# Substitutions in a nanobody against a roadblock/LC7 domain protein

The target is a roadblock/LC7 domain-containing protein from Nocardiopsaceae.

Target sequence: MNKTGPPSTSPALSALLAEVPGVENVVLCTEGGMVHTLARGADRRGADQLSALGSFLFSGAGRIGSLTRYGAVDHVVIRLRGGGSLLVRPVGEFLRVVMLTRADTPLPRAAVALDRLVQELEGSLPARR

Starting nanobody, numbered sequentially rather than by an antibody scheme: QVQLQESGGGLVQAGGSLRLSCAASGQTSGINFMGWFRQAPGKEREFVALIGWHRGRTYYADSVQGRFTISRDNAETTVYLQMNSLKPEDTAVYYCAAIMLRSGGSPELIDYWGQGTQVTVSS

Predicted structure:
């Protein structure tokens, strides 16, 4: 069998996309970069690449946080020369949400929407130590 | 592991109102979102409304904004959809959905769906 269905989507990620026009891709992944949930605009290969890159970026940012007295990294934002942005936020200890926006997406609006999604997801997780 | 029971569907005249209910049972302590999707004949299932279970943030499709209101009862793990100013275009099977982030060694986001309830809006 050489055909697979499209990547699965989540109602939560779909609701995020409905709130924030111009979102190119959103994935929920492990800290090791394995994809769990995809949203619009993703095929499996693109989702795998975004997850791997997001996990790598967040881990690298964590090492920078270790060099300072200001503690763990809260989130990563990468502004792209073409105008889009990549946002990475942790969900609990073991998950990451990675969002790629189009150039026409207001970054502050996207960031607030992502934060709201993460807050709801974390509400069911054990408290961080 | 989570069961969803919808109620409240039916036939209503255009301009009328209807209230849907969805009660969750089973292992409900991990639910992150609950809400409603709908599917009209010949169309794909579409988002209607969603409420975040812990912070209460609501989300609406543009087509229902201002006419529909989602609300919750945390004690009963129940979500409601108040539908006002109904139009024939709102005719669809309405599905309750619950979204759960299962934590552990292999965390995943799990969707649970109800069986659906028919809403028919006549002119």
């Amino acid at each position: 069998m050489n055909k697979t269905g499209p990547p699965s989507t989540s109602p939560a990620l779909s609701a995020l996309l409905a709130e924030v026009p111009g979102v190119e891709n959103v994935v929920l992944c492990t800290e090791g970069g394995m994809v769990h949930t995809l949203a619009r605009g993703a095929d499996r290969r693109g989702a795998d690449q975004l997850s791997a890159l997001g996990s790598f970026l967040f881990s690298g940012a964590g090492r920078i946080g270790s060099l300072t007295r200001y503690g763990a990294v809260d989130h990563v934002v990468i502004r792209l020369r073409g105008g889009g942005s990549l946002l990475v936020r942790p969900v609990g200890e073991f998950l990451r949400v990675v969002m790629l926006t189009r150039a026409d997406t207001p970054l502050p609006r996207a960031a607030v929407a992502l934060d709201r999604l993460v807050q709801e997801l974390e509400g069911s997780l054990p408290a961080r130590r | 592991q989570v069961q969803l029971q919808e109620s409240g569907g039916g036939l209503v005249q255009a301009g009328g109102s209807l209230r849907l209910s969805c009660a969750a049972s089973g292992q409900t302590s991990g639910i992150n979102f609950m809400g409603w999707f709908r599917q009209a004949p010949g169309k794909e299932r579409e988002f209607v409304a969603l409420i975040g279970w812990h912070r209460g943030r609501t989300y609406y499709a543009d087509s229902v904004q201002g006419r529909f209101t989602i609300s919750r009862d945390n004690a009963e793990t129940t979500v409601y959809l108040q539908m006002n100013s109904l139009k024939p275009e709102d005719t669809a099977v309405y599905y309750c959905a619950a979204i759960m982030l299962r934590s552990g060694g292999s965390p995943e986001l799990i969707d649970y769906w109800g069986q659906g309830t028919q809403v028919t809006v006549s002119s």

All structures and effects on binding are computed predictions, not measurements.

1. With N32K in CDR1 and W53K in CDR2, the design ranks far worse than the starting template. N32 hydrogen-bonds to target S124 and the backbone of E120 and L121, while the W53 backbone bonds to target E120. The variant cannot be placed reliably. Lysine may be too long to reproduce the asparagine's bonds, though either substitution could be responsible.

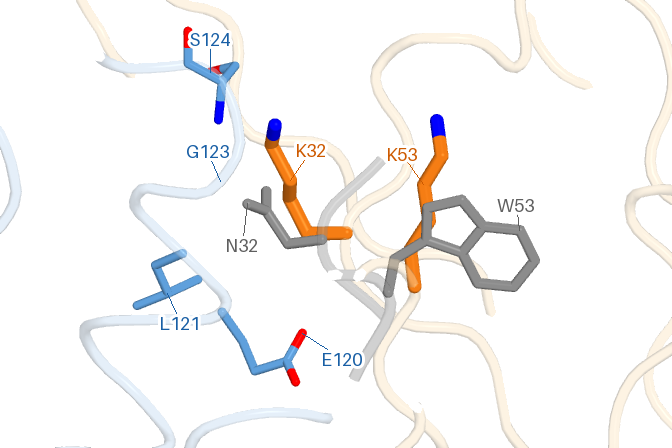
N32K and W53K near target E120, L121 and S124, with old side chains gray, new ones orange and target residues blue. Only one of the repeated predictions is pictured each time, with dashes for its possible hydrogen bonds; a bond that most other predictions lack is treated as absent in the text.

2. Combining N32Q, H54D and, in CDR3, E108Y ranks far worse. No dependable binding mode emerges. Glutamine may overreach the partners of N32, and aspartate puts negative charge where H54 lies against target E120. E108 only grazes target H36.

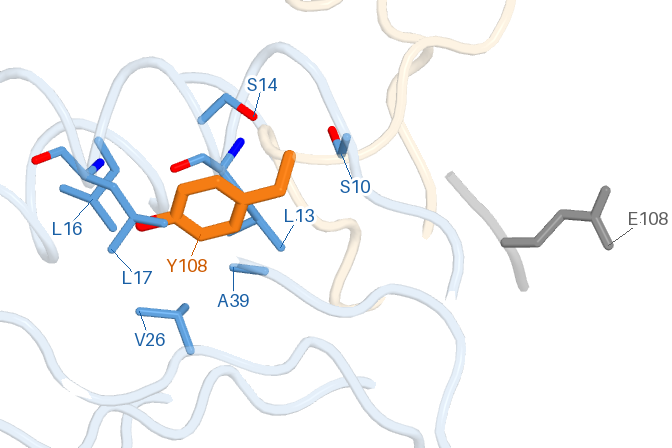
E108Y overlaid on the template's pose, with target S10, L13 and L16.

3. The pair F33K and L101V also ranks far worse. F33 rests on target L117, E120 and L121, and L101 in CDR3 meets target L95, L121 and L125. The new pose is uncertain, but a charge and a shorter side chain probably suit this leucine-rich surface poorly.

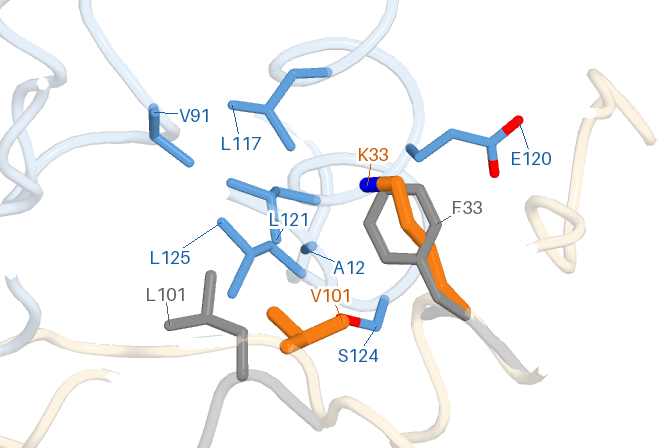
F33K and L101V overlaid on the template's pose, near target L117, L121 and L125.

4. This step makes F33W, G56H and I99L, and ranks far worse. In the template, the G56 backbone bonds to target E120 and I99 touches target A12. Extra bulk at binder positions 33 and 56 could crowd the target helix, although there is no trustworthy pose to confirm it.

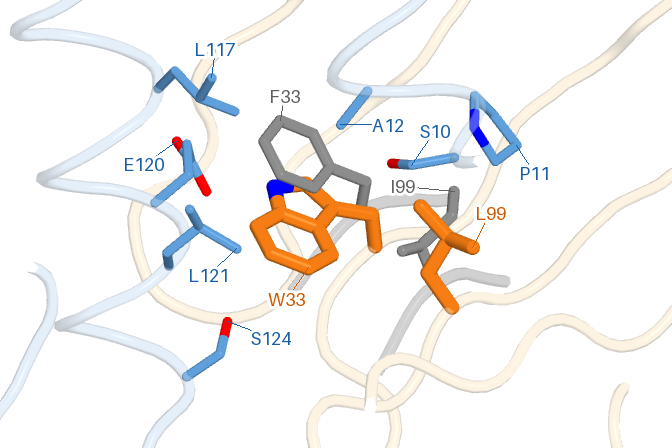
F33W and I99L with target A12, L117 and L121.

5. L50Q in CDR2, together with I99L, ranks far worse. Both original residues lie by target A12, L50 only marginally, and the variant finds no convincing placement. Polarity or altered branching may fit badly here, but neither substitution is tested alone.

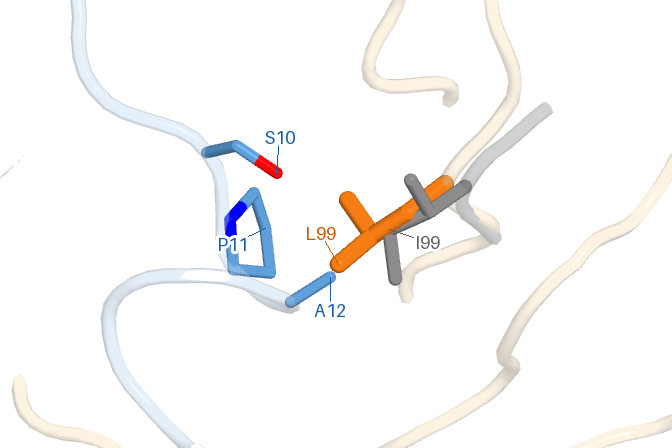
I99L overlaid on the template's pose, beside target S10, P11 and A12.

6. With R57Y, M100Q and S106T, the design ranks better and becomes the template. R57 in CDR2 sits close to another positive charge, target R116. Tyrosine lies along target R116, Q119 and E120, hydrogen-bonding to Q119 and, through its backbone, to E120. Binder R55 and Y59 gain bonds to target Q119 and the L117 backbone respectively, while binder H54 and L101 lose some packing. Positions 100 and 106 make no lasting contact before or after, so relief of repulsion at 57 is a plausible, though unisolated, explanation.

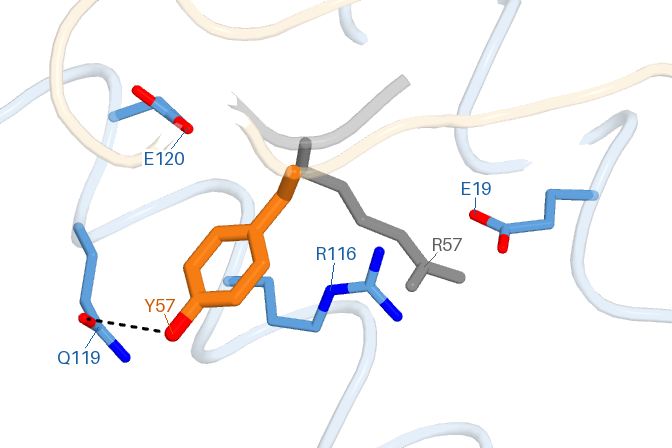
R57Y among target R116, Q119 and E120.

7. Adding N32P, R55D and P107R gives a design that ranks far worse. P32 still touches the target helix but forfeits the asparagine's hydrogen bonds. D55 loses the bond to target Q119 and brings like charge near E120. In CDR3, R107 contacts target F94 but lacks the backbone bond to target H36. Any of these losses could contribute.

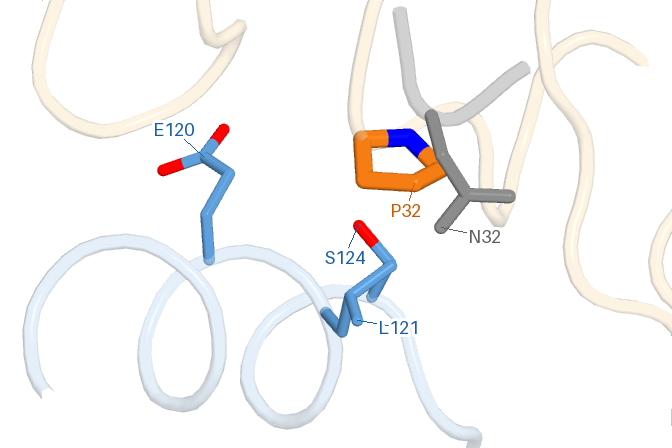
N32P against target E120, L121 and S124.

8. The CDR2 substitutions G52E and Y59V rank far worse. The model cannot settle on a pose. G52 just reaches target E120, so glutamate there may add crowding and repulsion. Valine cannot supply the tyrosine's hydrogen bond to the target L117 backbone and probably falls short of target E19.

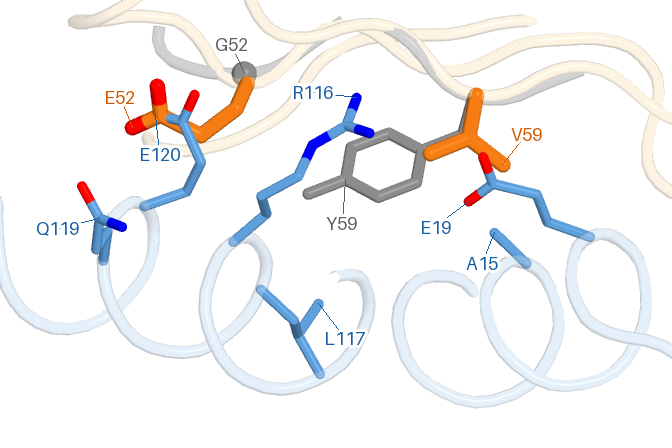
G52E and Y59V overlaid on the template's pose, with target E19, L117 and E120.

9. On its own, H54F ranks better and is carried forward. Both residues bond through their backbone to target E120 and lie over target G123 and S124. The unchanged contacts do not explain the gain; perhaps a less polar ring covers this end of the helix more favorably.

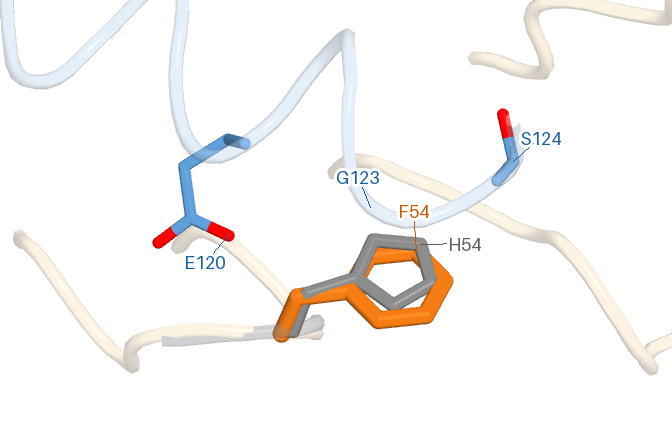
H54F beside target E120, G123 and S124.

10. In CDR3, G105R with P107A ranks better, and both enter the template. Arginine leans on target F94, which glycine hardly reaches. Alanine gives up proline's contacts with target F94 and L95 but keeps the backbone bond to H36. The binder also shifts: F33 trades target A12 and L117 for L16, and framework F37 moves from target P11 to A12 and A15. The gain could come from either substitution, directly or through this reseating.

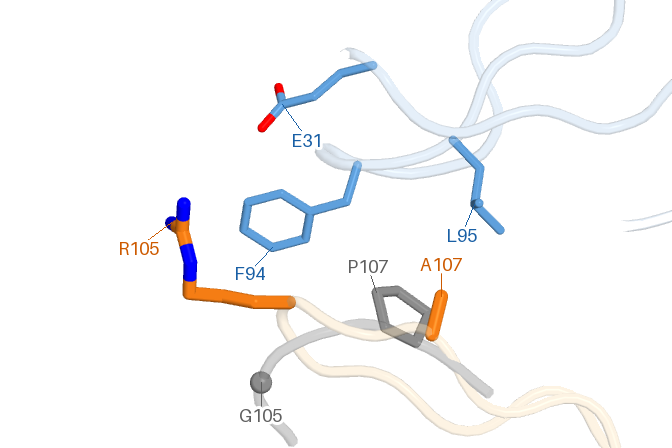
G105R and P107A near target E31, F94 and L95.

11. The variant carrying F54R and S103G ranks far worse. R54 keeps the backbone bond to target E120 and the contact with G123 but leaves S124, while G103 loses a faint contact with target L125. Binder F33 and F37 slip back to their earlier partners. Position 54 may prefer a neutral ring, or glycine may loosen CDR3.

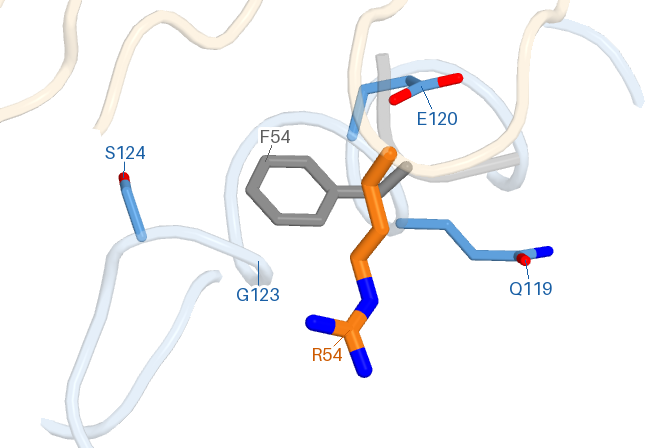
F54R with target E120, G123 and S124.

12. Together, F33I, L50D and R55E rank far worse. No reliable complex is predicted. In the template, F33 and L50 both meet target L16, so the substitutions plausibly remove a ring and bury a charge at a hydrophobic spot. E55 would also face the like charge of target E120.

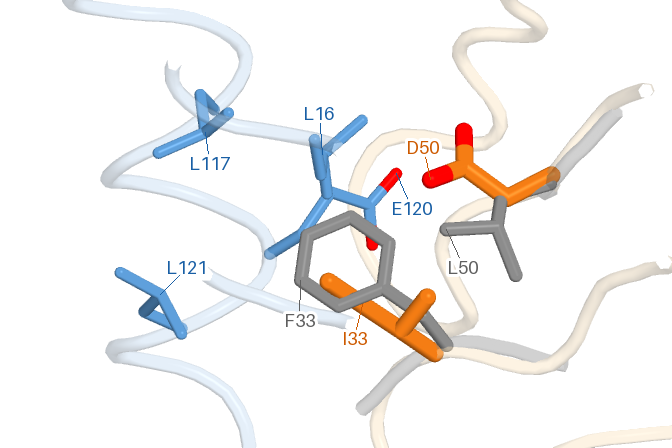
F33I and L50D overlaid on the template's pose, near target L16, E120 and L121.

13. A step with F33E, R55Y and L101V likewise ranks far worse. Its placement is unresolved. Glutamate would sit among target L16, L121 and the acidic E120, probably a poor home for a carboxylate. Tyrosine may lose the bond from R55 to target Q119, and valine shortens the reach of binder position 101.

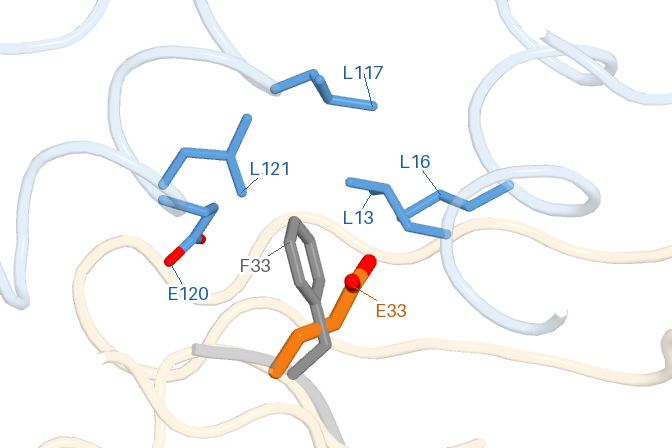
F33E overlaid on the template's pose, among target L16, E120 and L121.

14. Y57F paired with L109G ranks far worse. F57 preserves the tyrosine's contacts with target R116 and E120. L109 in CDR3, however, nestles against target S10, L13 and H36, whereas glycine only skims the surface. The missing leucine seems the likelier cause, although binder Y59 also loses its bond to the target L117 backbone.

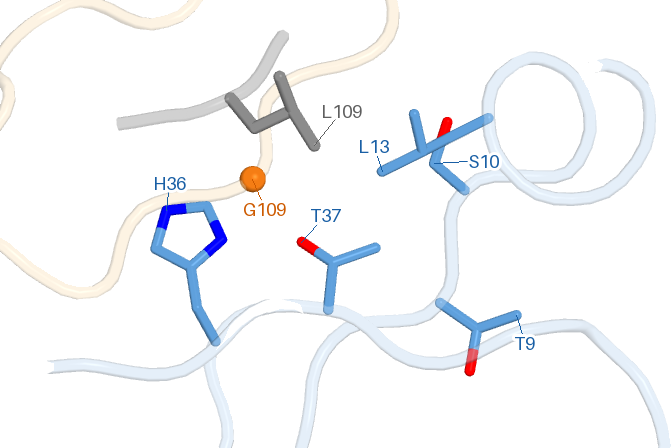
L109G near target S10, L13 and H36.

15. The single substitution L101A ranks far worse. Leucine spans target L95, L121 and L125 and bonds through its backbone to target S124; alanine retains only the L125 contact. The pose shifts, and binder N32 loses its bond to the target E120 backbone. Filling this hydrophobic patch appears to hold the wider interface in register.

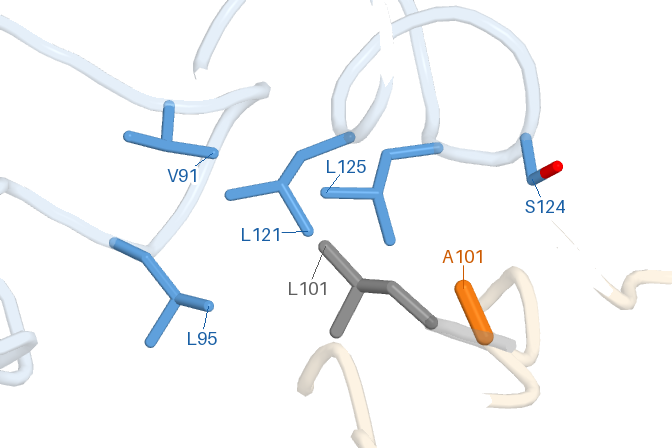
L101A with target L95, L121 and L125.

16. With S103V alone, the design ranks worse. Either residue merely brushes target L125, so local contacts explain little. The binder moves, however, losing the F33 contact with target L121, the Y59 bond to target L117 and the salt bridge from framework E44 to target R40. A branched side chain may alter the shape of CDR3.

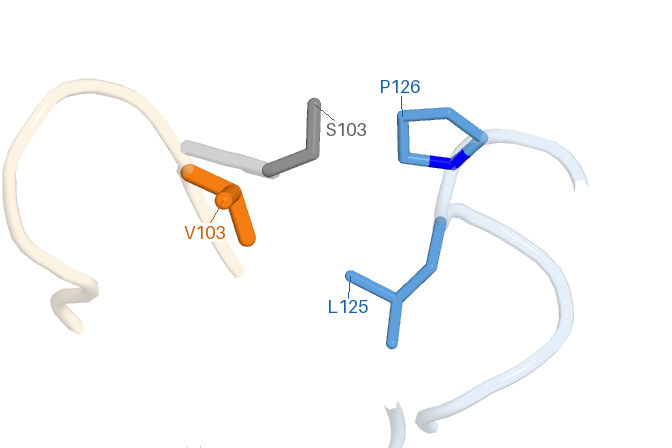
S103V beside target L125 and P126.

17. F33A and L50V together rank far worse. Both shorten side chains that meet target L16, and F33 also covers target E120 and L121. The variant has no well-defined pose, plausibly because too little hydrophobic surface remains to seat it.

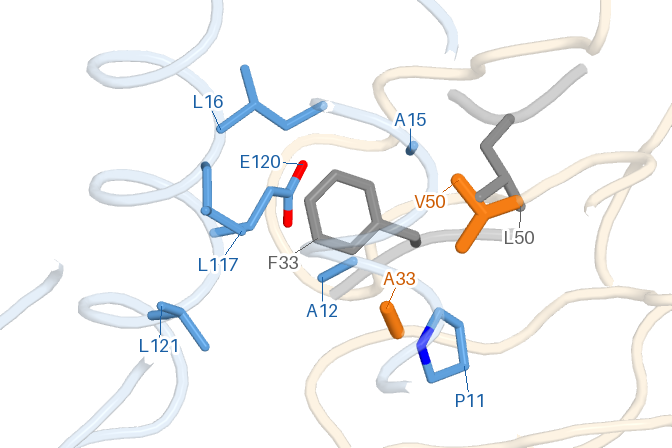
F33A and L50V with target L16, E120 and L121.

18. R102Y ranks about the same, and the template is unchanged. Arginine makes only glancing contact with target L125 and tyrosine makes none that persists, suggesting that this CDR3 side chain contributes little to the interface.

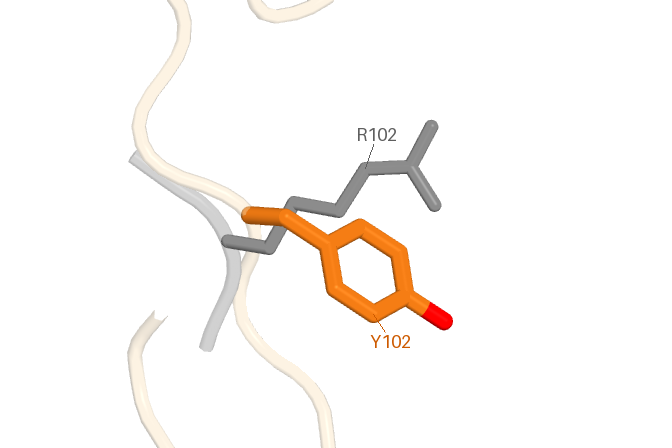
R102Y, with no target residue close enough to be drawn.

The best design is the template from step 10, carrying H54F, R57Y, M100Q, G105R, S106T and P107A. It ranks far better than the start, and its interface is predicted with confidence.

Final sequence: QVQLQESGGGLVQAGGSLRLSCAASGQTSGINFMGWFRQAPGKEREFVALIGWFRGYTYYADSVQGRFTISRDNAETTVYLQMNSLKPEDTAVYYCAAIQLRSGRTAELIDYWGQGTQVTVSS

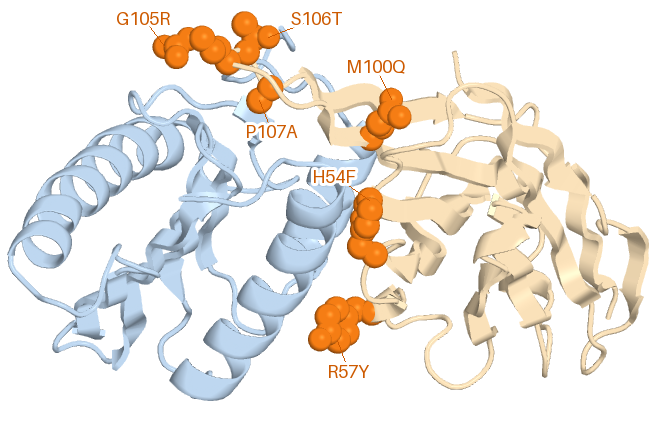
The final complex, with the target pale blue, the binder pale orange and side chains that differ from the start as orange spheres.

The predictions favor a binder that grips the target helix around E120 with hydrogen bonds, from N32, the backbone of residues 53 to 57, R55 and Y59. Within CDR2 they favor phenylalanine at 54, over target G123 and S124, and probably a neutral aromatic at 57, beside target R116.

They also favor substantial hydrophobic side chains against the target's leucines. The evidence is clearest for binder L101, on target L95, L121 and L125. Support for binder F33, L50, I99 and L109 comes only from combined substitutions. Near target F94 and H36, binder R105 and A107 are favored as a pair.

The changes predicted to be risky are shrinking or charging the hydrophobic anchors, replacing N32, placing acidic residues near target E120, and putting valine at binder position 103, where even a marginal contact site can shift the modelled pose.